# Nanobody variants against a Campylobacterota mRNA interferase

The nanobody covers a surface of this Campylobacterota mRNA interferase built mostly from strands and their neighbouring loops. Leucine, alanine, proline and isoleucine form a nonpolar patch, bordered by several lysines and an arginine.

Target sequence: MSINQGEIWLVNFDPSVGSEIQKARPAVVINDDVLGRFGLRIIVPITKYKEYYKDYPWIIKIENNAQNGLSKLSGIECFQVKSFSQDRFIKKLGTLPQNTIFKIHSTVLKTFNPAYEIMM

Starting nanobody: ELQLVESGGGLVQAGGSLTVSCAASGRTSGIDAMGWSRQAPGKERELVANIDKNGDKSYADTVKGRFTISRDNAKNTLYLQMNSLKPEDTAMYYCAAVLGEDGYDMDLYWGQGTQVTVSG

Co-folded model of the target and the binder:
């Protein structure tokens, strides 16, 4: 089964605990495709956009369109990074452009607060 | 609560045909998509086919042209017609359904599976 960087899939996040994101929902694949041969993918979930998200730098606002297959205005939750088995992947919804993937990568890195300058 | 019950599995000779079915009962309104996955011993579960609420179908490359997914909405029953069966199709076949109205925060349900064994 082919699951590649930049694709949006419906993914099962359950079981989860505490403040972890739950249920099946859209997610974008962000890992290098070569690493996917180990049966895992690194993803960030996508949720419906809420007005207060504008104050959270780890959430990227994204408009729904035919290419990404999302149904509503959405937020990419870059803090909720997961390394998930391909068994959790349900169906492909669409794709994101490369410039959005670069923004996701940068945003994920910022949640680590690295002690050195990130070359962007 | 949504319940999924598979049936129709069994032993079949290579080159033969088999139909498995999945009856959905309980809370069946709001099913966004249904599908079949399979897991052979010692292997990861893989998606076989799915059908969404719009009737859009998808198939794994390994089964394209041999398997046909369909759904009877009046009976809330999902079918997988498997033709030209091969020994590598031997697996436990699981029905899955995703419930939700907006494509976010959806619940995933699985059946218990039905065994398909292809000999010869």
């Amino acid at each position: 089964m082919s699951i590649n960087q930049g694709e949006i899939w419906l993914v099962n996040f359950d079981p989860s605990v505490g403040s972890e994101i739950q249920k099946a929902r859209p997610a974008v694949v962000i890992n290098d495709d070569v690493l996917g041969r180990f049966g895992l993918r690194i993803i960030v979930p996508i949720t419906k956009y809420k007005e207060y998200y504008k104050d959270y730098p780890w959430i990227i606002k994204i408009e729904n369109n035919a290419q990404n297959g999302l149904s509503k205005l959405s937020g990419i939750e870059c803090f909720q990074v997961k390394s998930f088995s391909q068994d959790r992947f349900i169906k492909k919804l669409g794709t994101l452009p490369q410039n959005t993937i670069f923004k996701i990568h940068s945003t994920v890195l910022k949640t680590f607060n690295p002690a050195y300058e990130i070359m962007m | 609560e949504l319940q999924l019950v598979e049936s129709g599995g069994g032993l079949v000779q290579a080159g033969g045909s088999l139909t498995v079915s999945c009856a959905a009962s309980g809370r069946t309104s709001g099913i966004d998509a249904m599908g079949w996955s399979r897991q052979a011993p010692g292997k990861e579960r893989e998606l076989v086919a799915n059908i969404d609420k719009n009737g859009d179908k998808s198939y794994a490359d390994t089964v394209k042209g041999r398997f046909t997914i369909s759904r009877d909405n009046a009976k809330n029953t999902l079918y997988l017609q498997m033709n030209s069966l091969k020994p590598e199709d031997t697996a436990m076949y699981y029905c899955a359904a995703v419930l939700g109205e907006d494509g976010y925060d959806m619940d995933l349900y699985w059946g218990q599976g039905t065994q398909v064994t292809v000999s010869g």

All structures and binding outcomes here come from computational prediction, with nothing measured. Numbering is sequential along each chain rather than by an antibody scheme. Target residues are always identified as such, and all others are the nanobody's.

At the start, CDR3 lies across the nonpolar patch, while aspartates from all three CDRs pair with the target's positive charges. Each step makes its swaps on the running best, initially the starting design.

## Step 1: Y104E and M106Y

Y104E with M106Y underperforms the start in silico by a wide margin. Tyr104 normally lies against target Pro26, Ile46, Thr47, Lys48 and Lys72, hydrogen bonding to target Ser74 and the Lys72 backbone. Met106 rests on target Leu10 and Ala24. The variant has no reliable placement, and either the lost ring or the added bulk could be responsible.

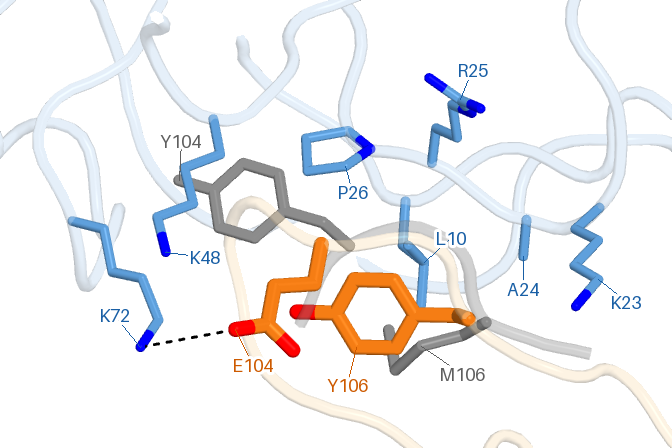
Y104E and M106Y near target Leu10, Pro26 and Lys48, with old side chains gray, new ones orange and target residues blue. Only one of the repeated predictions is pictured each time, with dashes for its possible hydrogen bonds; only those that persist from model to model count as bonds in the text.

## Step 2: M106W and L108Q

The M106W and L108Q variant underperforms heavily in silico. Leu108 originally sits against target Asn12 and Ile90, extending the contact made by Met106. A bulky indole and a polar amide may both suit this largely nonpolar area poorly, though their positions are uncertain.

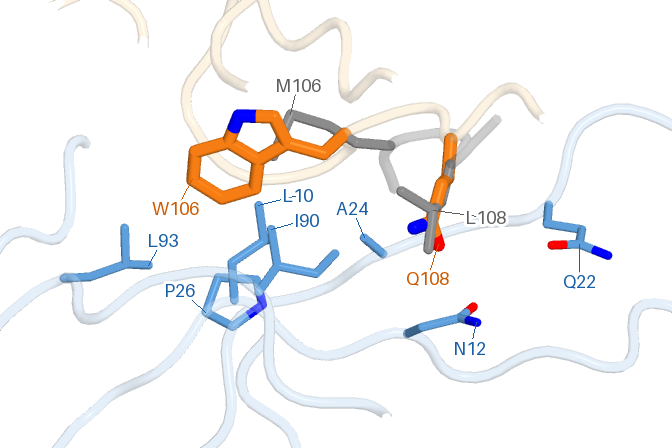
M106W and L108Q beside target Leu10, Asn12, Ala24 and Ile90.

## Step 3: A33F, Y104F and M106A

Together, A33F, Y104F and M106A greatly underperform in silico. Ala33 in CDR1, which only grazes target Lys91, becomes much larger, while position 104 loses its hydroxyl and 106 most of its side chain. No dependable complex emerges, and the effects cannot be separated.

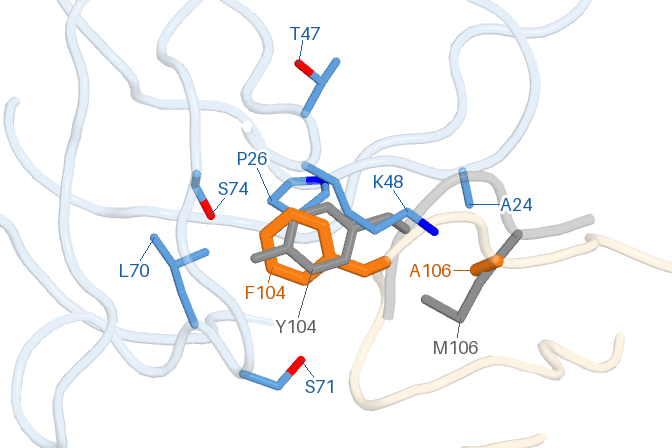
Y104F and M106A with target Ala24, Pro26 and Ser74.

## Step 4: N50R

On its own, N50R underperforms in silico. Asn50 in CDR2 lightly touches target Ile90 and Lys91. Arginine cannot be placed with confidence, but a long, positive side chain probably fits poorly beside that lysine.

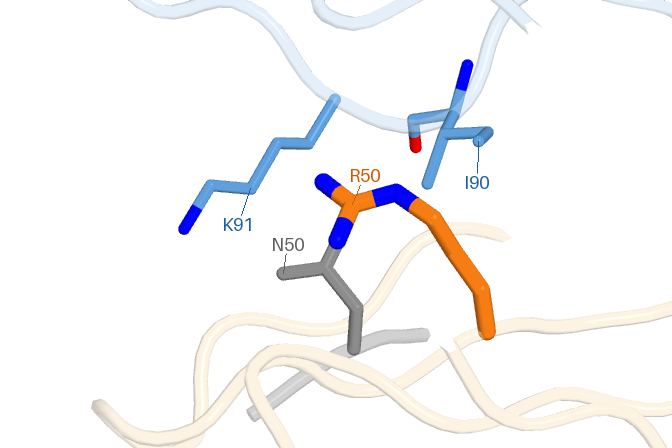
N50R next to target Ile90 and Lys91.

## Step 5: A33L and M106A

Pairing A33L with M106A underperforms in silico, leaving the binding geometry unsettled. Alanine could keep the backbone hydrogen bond from position 106 to target Ala24, but is probably too short to cover target Leu10. Leucine at 33 may also crowd target Lys91.

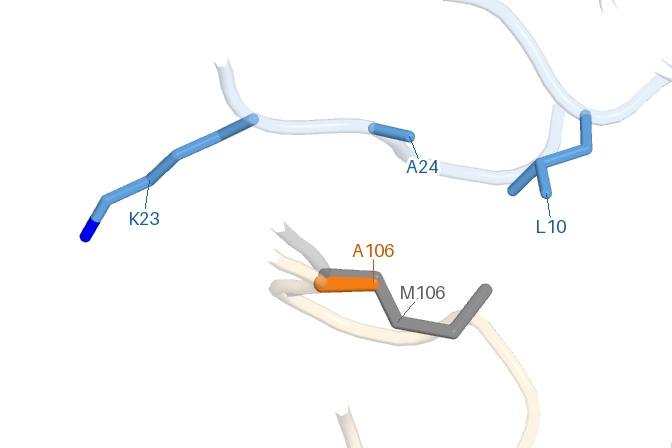
M106A near target Leu10, Lys23 and Ala24.

## Step 6: M106L

M106L roughly matches the running best in silico and is not carried forward. Leucine reproduces methionine's packing against target Leu10 and Ala24 and keeps the backbone hydrogen bond, while Ala33 settles against target Lys91. Either of these medium-sized hydrophobic residues seems to serve.

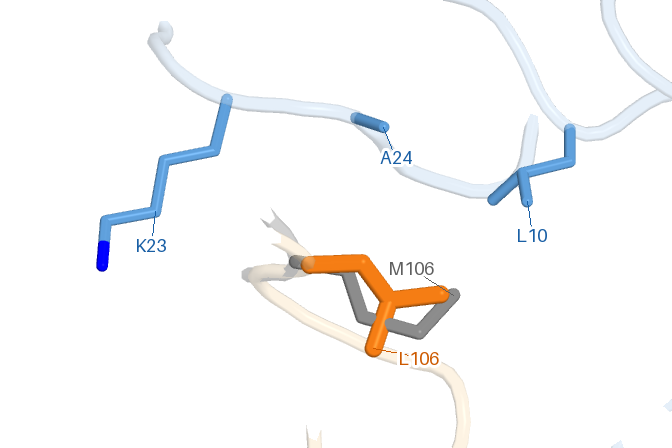
M106L against target Leu10 and Ala24.

## Step 7: Y104F and M106A

With Y104F and M106A, the design underperforms severely in silico and has no trustworthy pose. Ala33 is intact this time, so the CDR3 swaps suffice for a large loss. The likely costs are the tyrosine's hydrogen bonding and the methionine's packing, in unknown proportion.

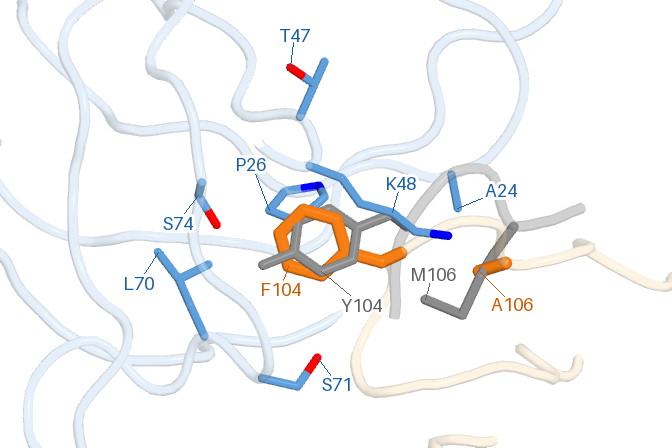
Y104F and M106A among target Ala24, Pro26, Lys48 and Ser74.

## Step 8: D102Q and M106V

In silico, D102Q plus M106V underperforms by a long way. Asp102 forms a salt bridge with target Lys48, which neutral glutamine cannot replace, and valine is shorter than methionine and branches near the backbone. Either could matter, but the new contacts are unresolved.

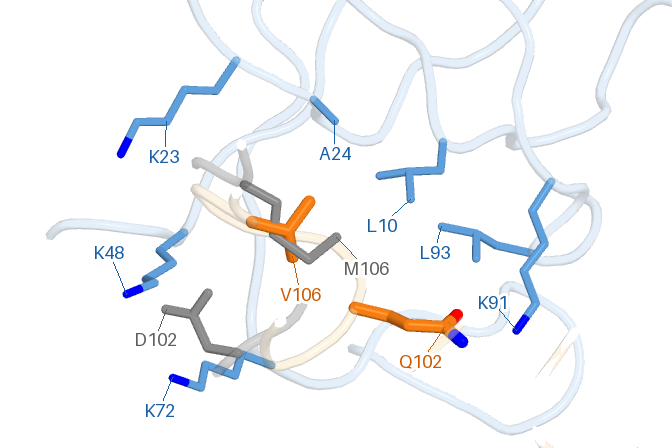
D102Q and M106V with target Leu10, Ala24, Lys48 and Lys72.

## Step 9: D107T and L108I

D107T and L108I come out about level with the running best in silico, and neither is kept. Thr107 gives up the salt bridge to target Lys23, and Ile108 contacts target Asn12 and Ala24 instead of Asn12 and Ile90. Framework contacts with target Met1 and Asp87 also go, as does Val98's with target Leu10. This part of the interface appears forgiving.

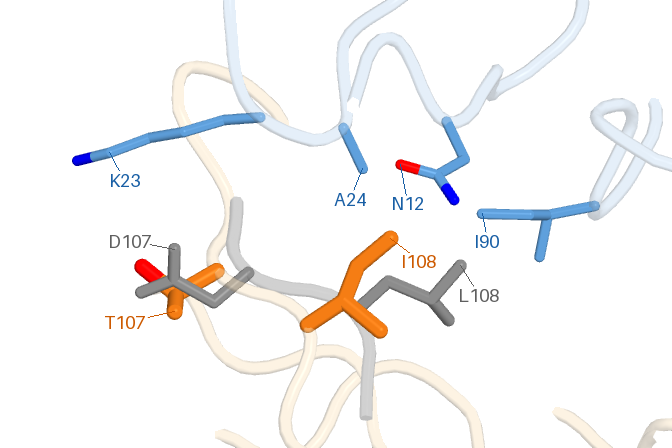
D107T and L108I beside target Asn12, Lys23, Ala24 and Ile90.

## Step 10: Y104D and D105S

Combining Y104D and D105S underperforms sharply in silico, with no credible docking. Aspartate cannot supply the tyrosine's broad ring, and serine cannot keep Asp105's salt bridge to target Arg25. As in step 1, a negative charge at 104 seems a poor substitute for packing, despite the nearby lysines.

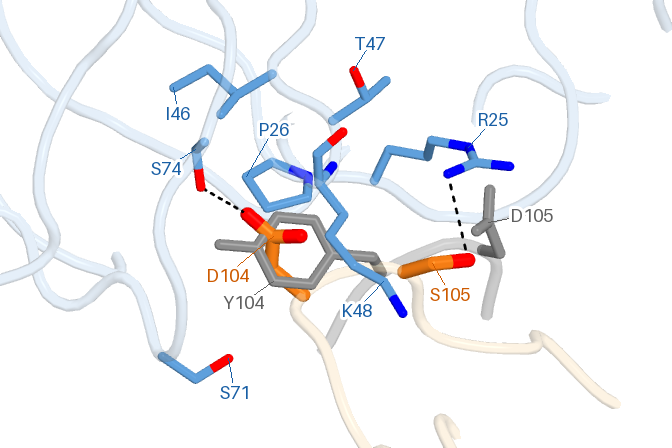
Y104D and D105S near target Arg25, Pro26 and Lys48.

## Step 11: D52T and V98T

The swaps D52T and V98T strongly underperform in silico. Asp52 pairs with target Lys91, and Val98 rests on target Leu10 and Ile90. Threonine at 98 would bring a hydroxyl into that nonpolar contact, a plausible penalty, but the pose is uncertain and neither swap is isolated.

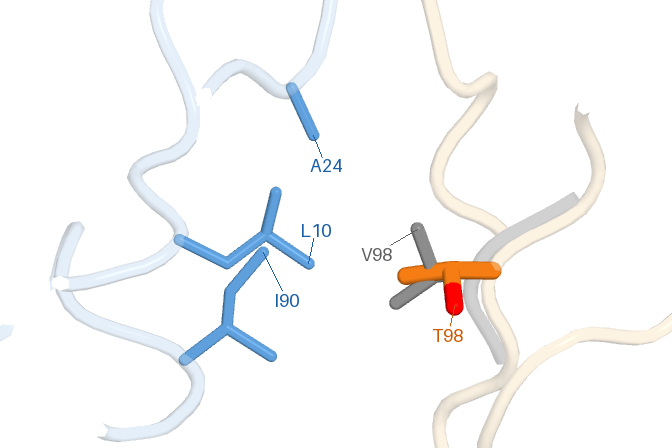
V98T by target Leu10, Ala24 and Ile90.

## Step 12: D32M, D102Q and D107N

A variant carrying D32M, D102Q and D107N underperforms greatly in silico. These aspartates form salt bridges with target Lys91, Lys48 and Lys23, respectively. Neutralizing them all may cost too much attraction to this basic surface, and no clear binding arrangement remains.

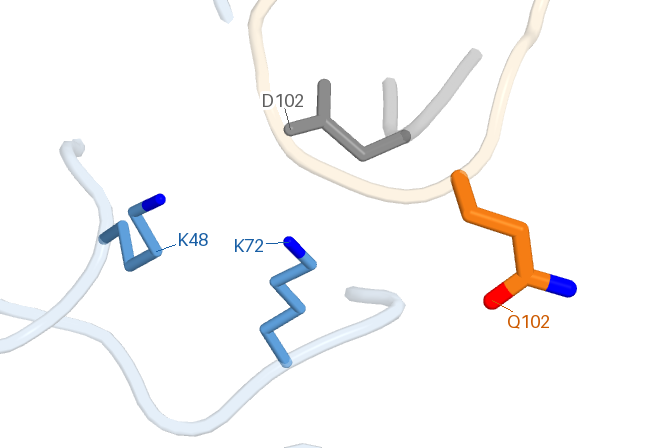
D102Q with target Lys48 and Lys72.

## Step 13: D32L, G103A and Y104M

D32L, G103A and Y104M underperform by a large margin in silico, without a reliable pose. The charge facing target Lys91 goes, as do the ring and hydroxyl at 104. Gly103 skims target Leu10, Arg25 and Pro26, so an added methyl might also crowd the site or strain the loop.

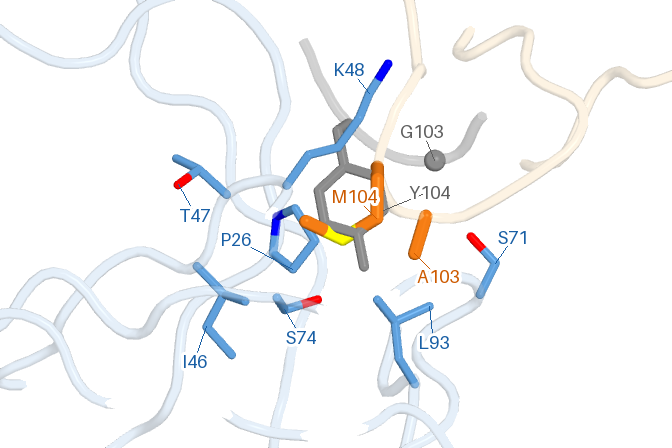
G103A and Y104M near target Pro26, Ile46 and Lys48.

## Step 14: Y104L and M106F

Introducing Y104L and M106F gives a design that heavily underperforms in silico and cannot be placed securely. Both new residues are hydrophobic, which suggests that covering target Pro26 and Leu10 also takes the appropriate shapes or hydrogen bonds.

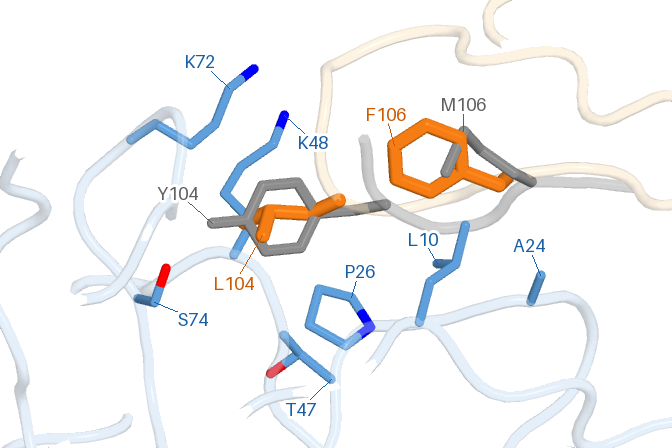
Y104L and M106F with target Leu10, Pro26 and Ser74.

## Step 15: D32F, S58E and D105G

D32F, S58E and D105G together outperform the start in silico and become the running best. Phe32 trades the salt bridge with target Lys91 for packing against target Leu10 and Leu93. Where Ser58 has no steady contact, Glu58 lies along target Lys92 and hydrogen bonds to its backbone. Gly105 keeps the backbone bond to target Ala24 but loses the bridge to target Arg25.

Elsewhere, Asn50 gains packing and a hydrogen bond with target Lys91, and Arg45 loses its backbone bond to target Asp87. The added contacts plausibly outweigh the losses, though no swap can be credited alone.

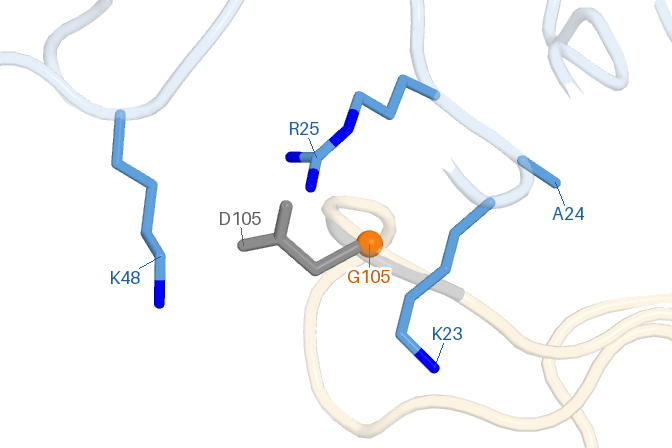
D105G beside target Ala24 and Arg25.

## Step 16: G105D

Reverting with G105D outperforms the running best in silico and is carried forward. Asp105 regains its salt bridge with target Arg25 while keeping the backbone bond. Met106 gains packing against target Ala24, although Asp102 eases off target Lys72 and Tyr104 off target Ile46. The previous gain therefore seems to come despite the glycine.

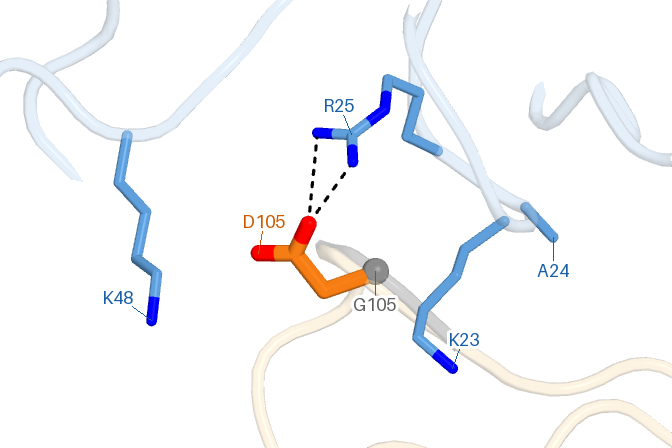
G105D beside target Ala24 and Arg25.

## Step 17: D52G and Y59M

With D52G and Y59M, the design outperforms in silico and takes over as the running best. Asp52, by now only packing against target Lys91, gives way to a glycine that scarcely reaches it, and Asp56 forms a salt bridge with that lysine. Position 59 just brushes target Met1 before and after. Glycine may let CDR2 rearrange, but the swaps are not tested separately.

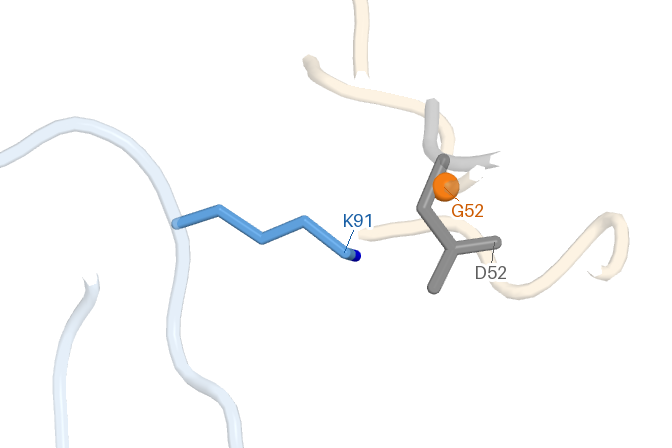
D52G next to target Lys91.

## Step 18: D105Y

D105Y underperforms the running best in silico and is dropped. Tyrosine leans on target Lys23 and Arg25, but both the salt bridge and the backbone bond to target Ala24 disappear. Met106 loses its packing on that alanine, while Asp107 gains some against target Lys23. The new packing apparently fails to make up for the polar contacts.

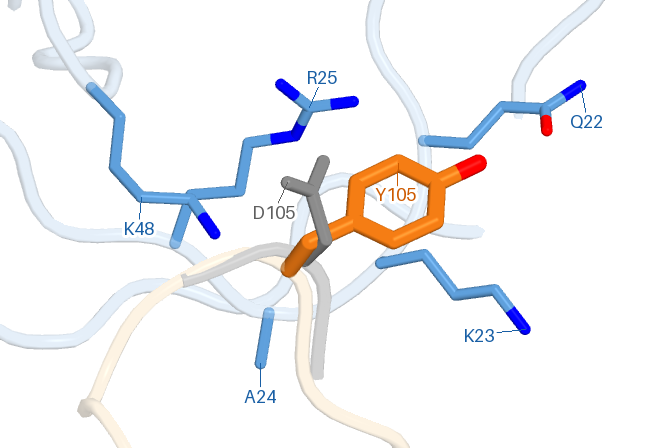
D105Y with target Lys23, Ala24 and Arg25.

## The design with D32F, D52G, S58E and Y59M

The overall best comes from step 17. It far outperforms the start in silico, with a confidently predicted interface and the original CDR3.

Final sequence: ELQLVESGGGLVQAGGSLTVSCAASGRTSGIFAMGWSRQAPGKERELVANIGKNGDKEMADTVKGRFTISRDNAKNTLYLQMNSLKPEDTAMYYCAAVLGEDGYDMDLYWGQGTQVTVSG

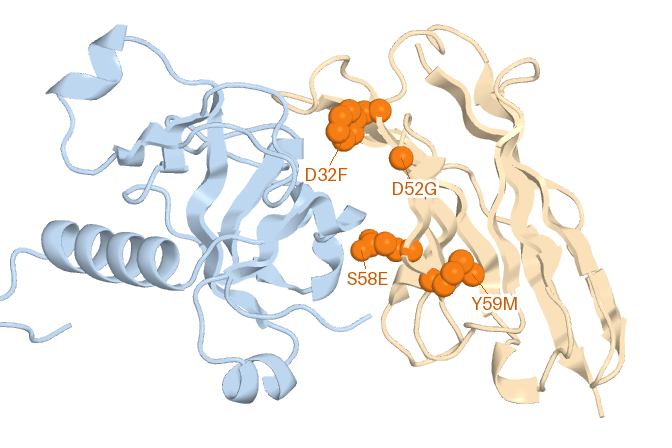
The final complex, with the target pale blue, the nanobody pale orange and side chains that differ from the start as orange spheres.

## What this target wants from a binder

The predictions favor a CDR3 with tyrosine at 104, offering both a ring and hydrogen bonds, and methionine or leucine at 106 over target Leu10 and Ala24. Aspartate is preferred at 105, opposite target Arg25. Asp102 pairs with target Lys48 and Val98 covers target Leu10 and Ile90, though these positions, like 104, change only alongside others. Positions 107 and 108 appear more tolerant.

Outside CDR3, the favored combination puts Phe32 against target Leu10 and Leu93, Glu58 along target Lys92, and Asn50 and Asp56 at target Lys91, with glycine at 52. The predictions argue against arginine at 50, replacing Tyr104, small or aromatic residues at 106, and removing several lysine-facing aspartates at once.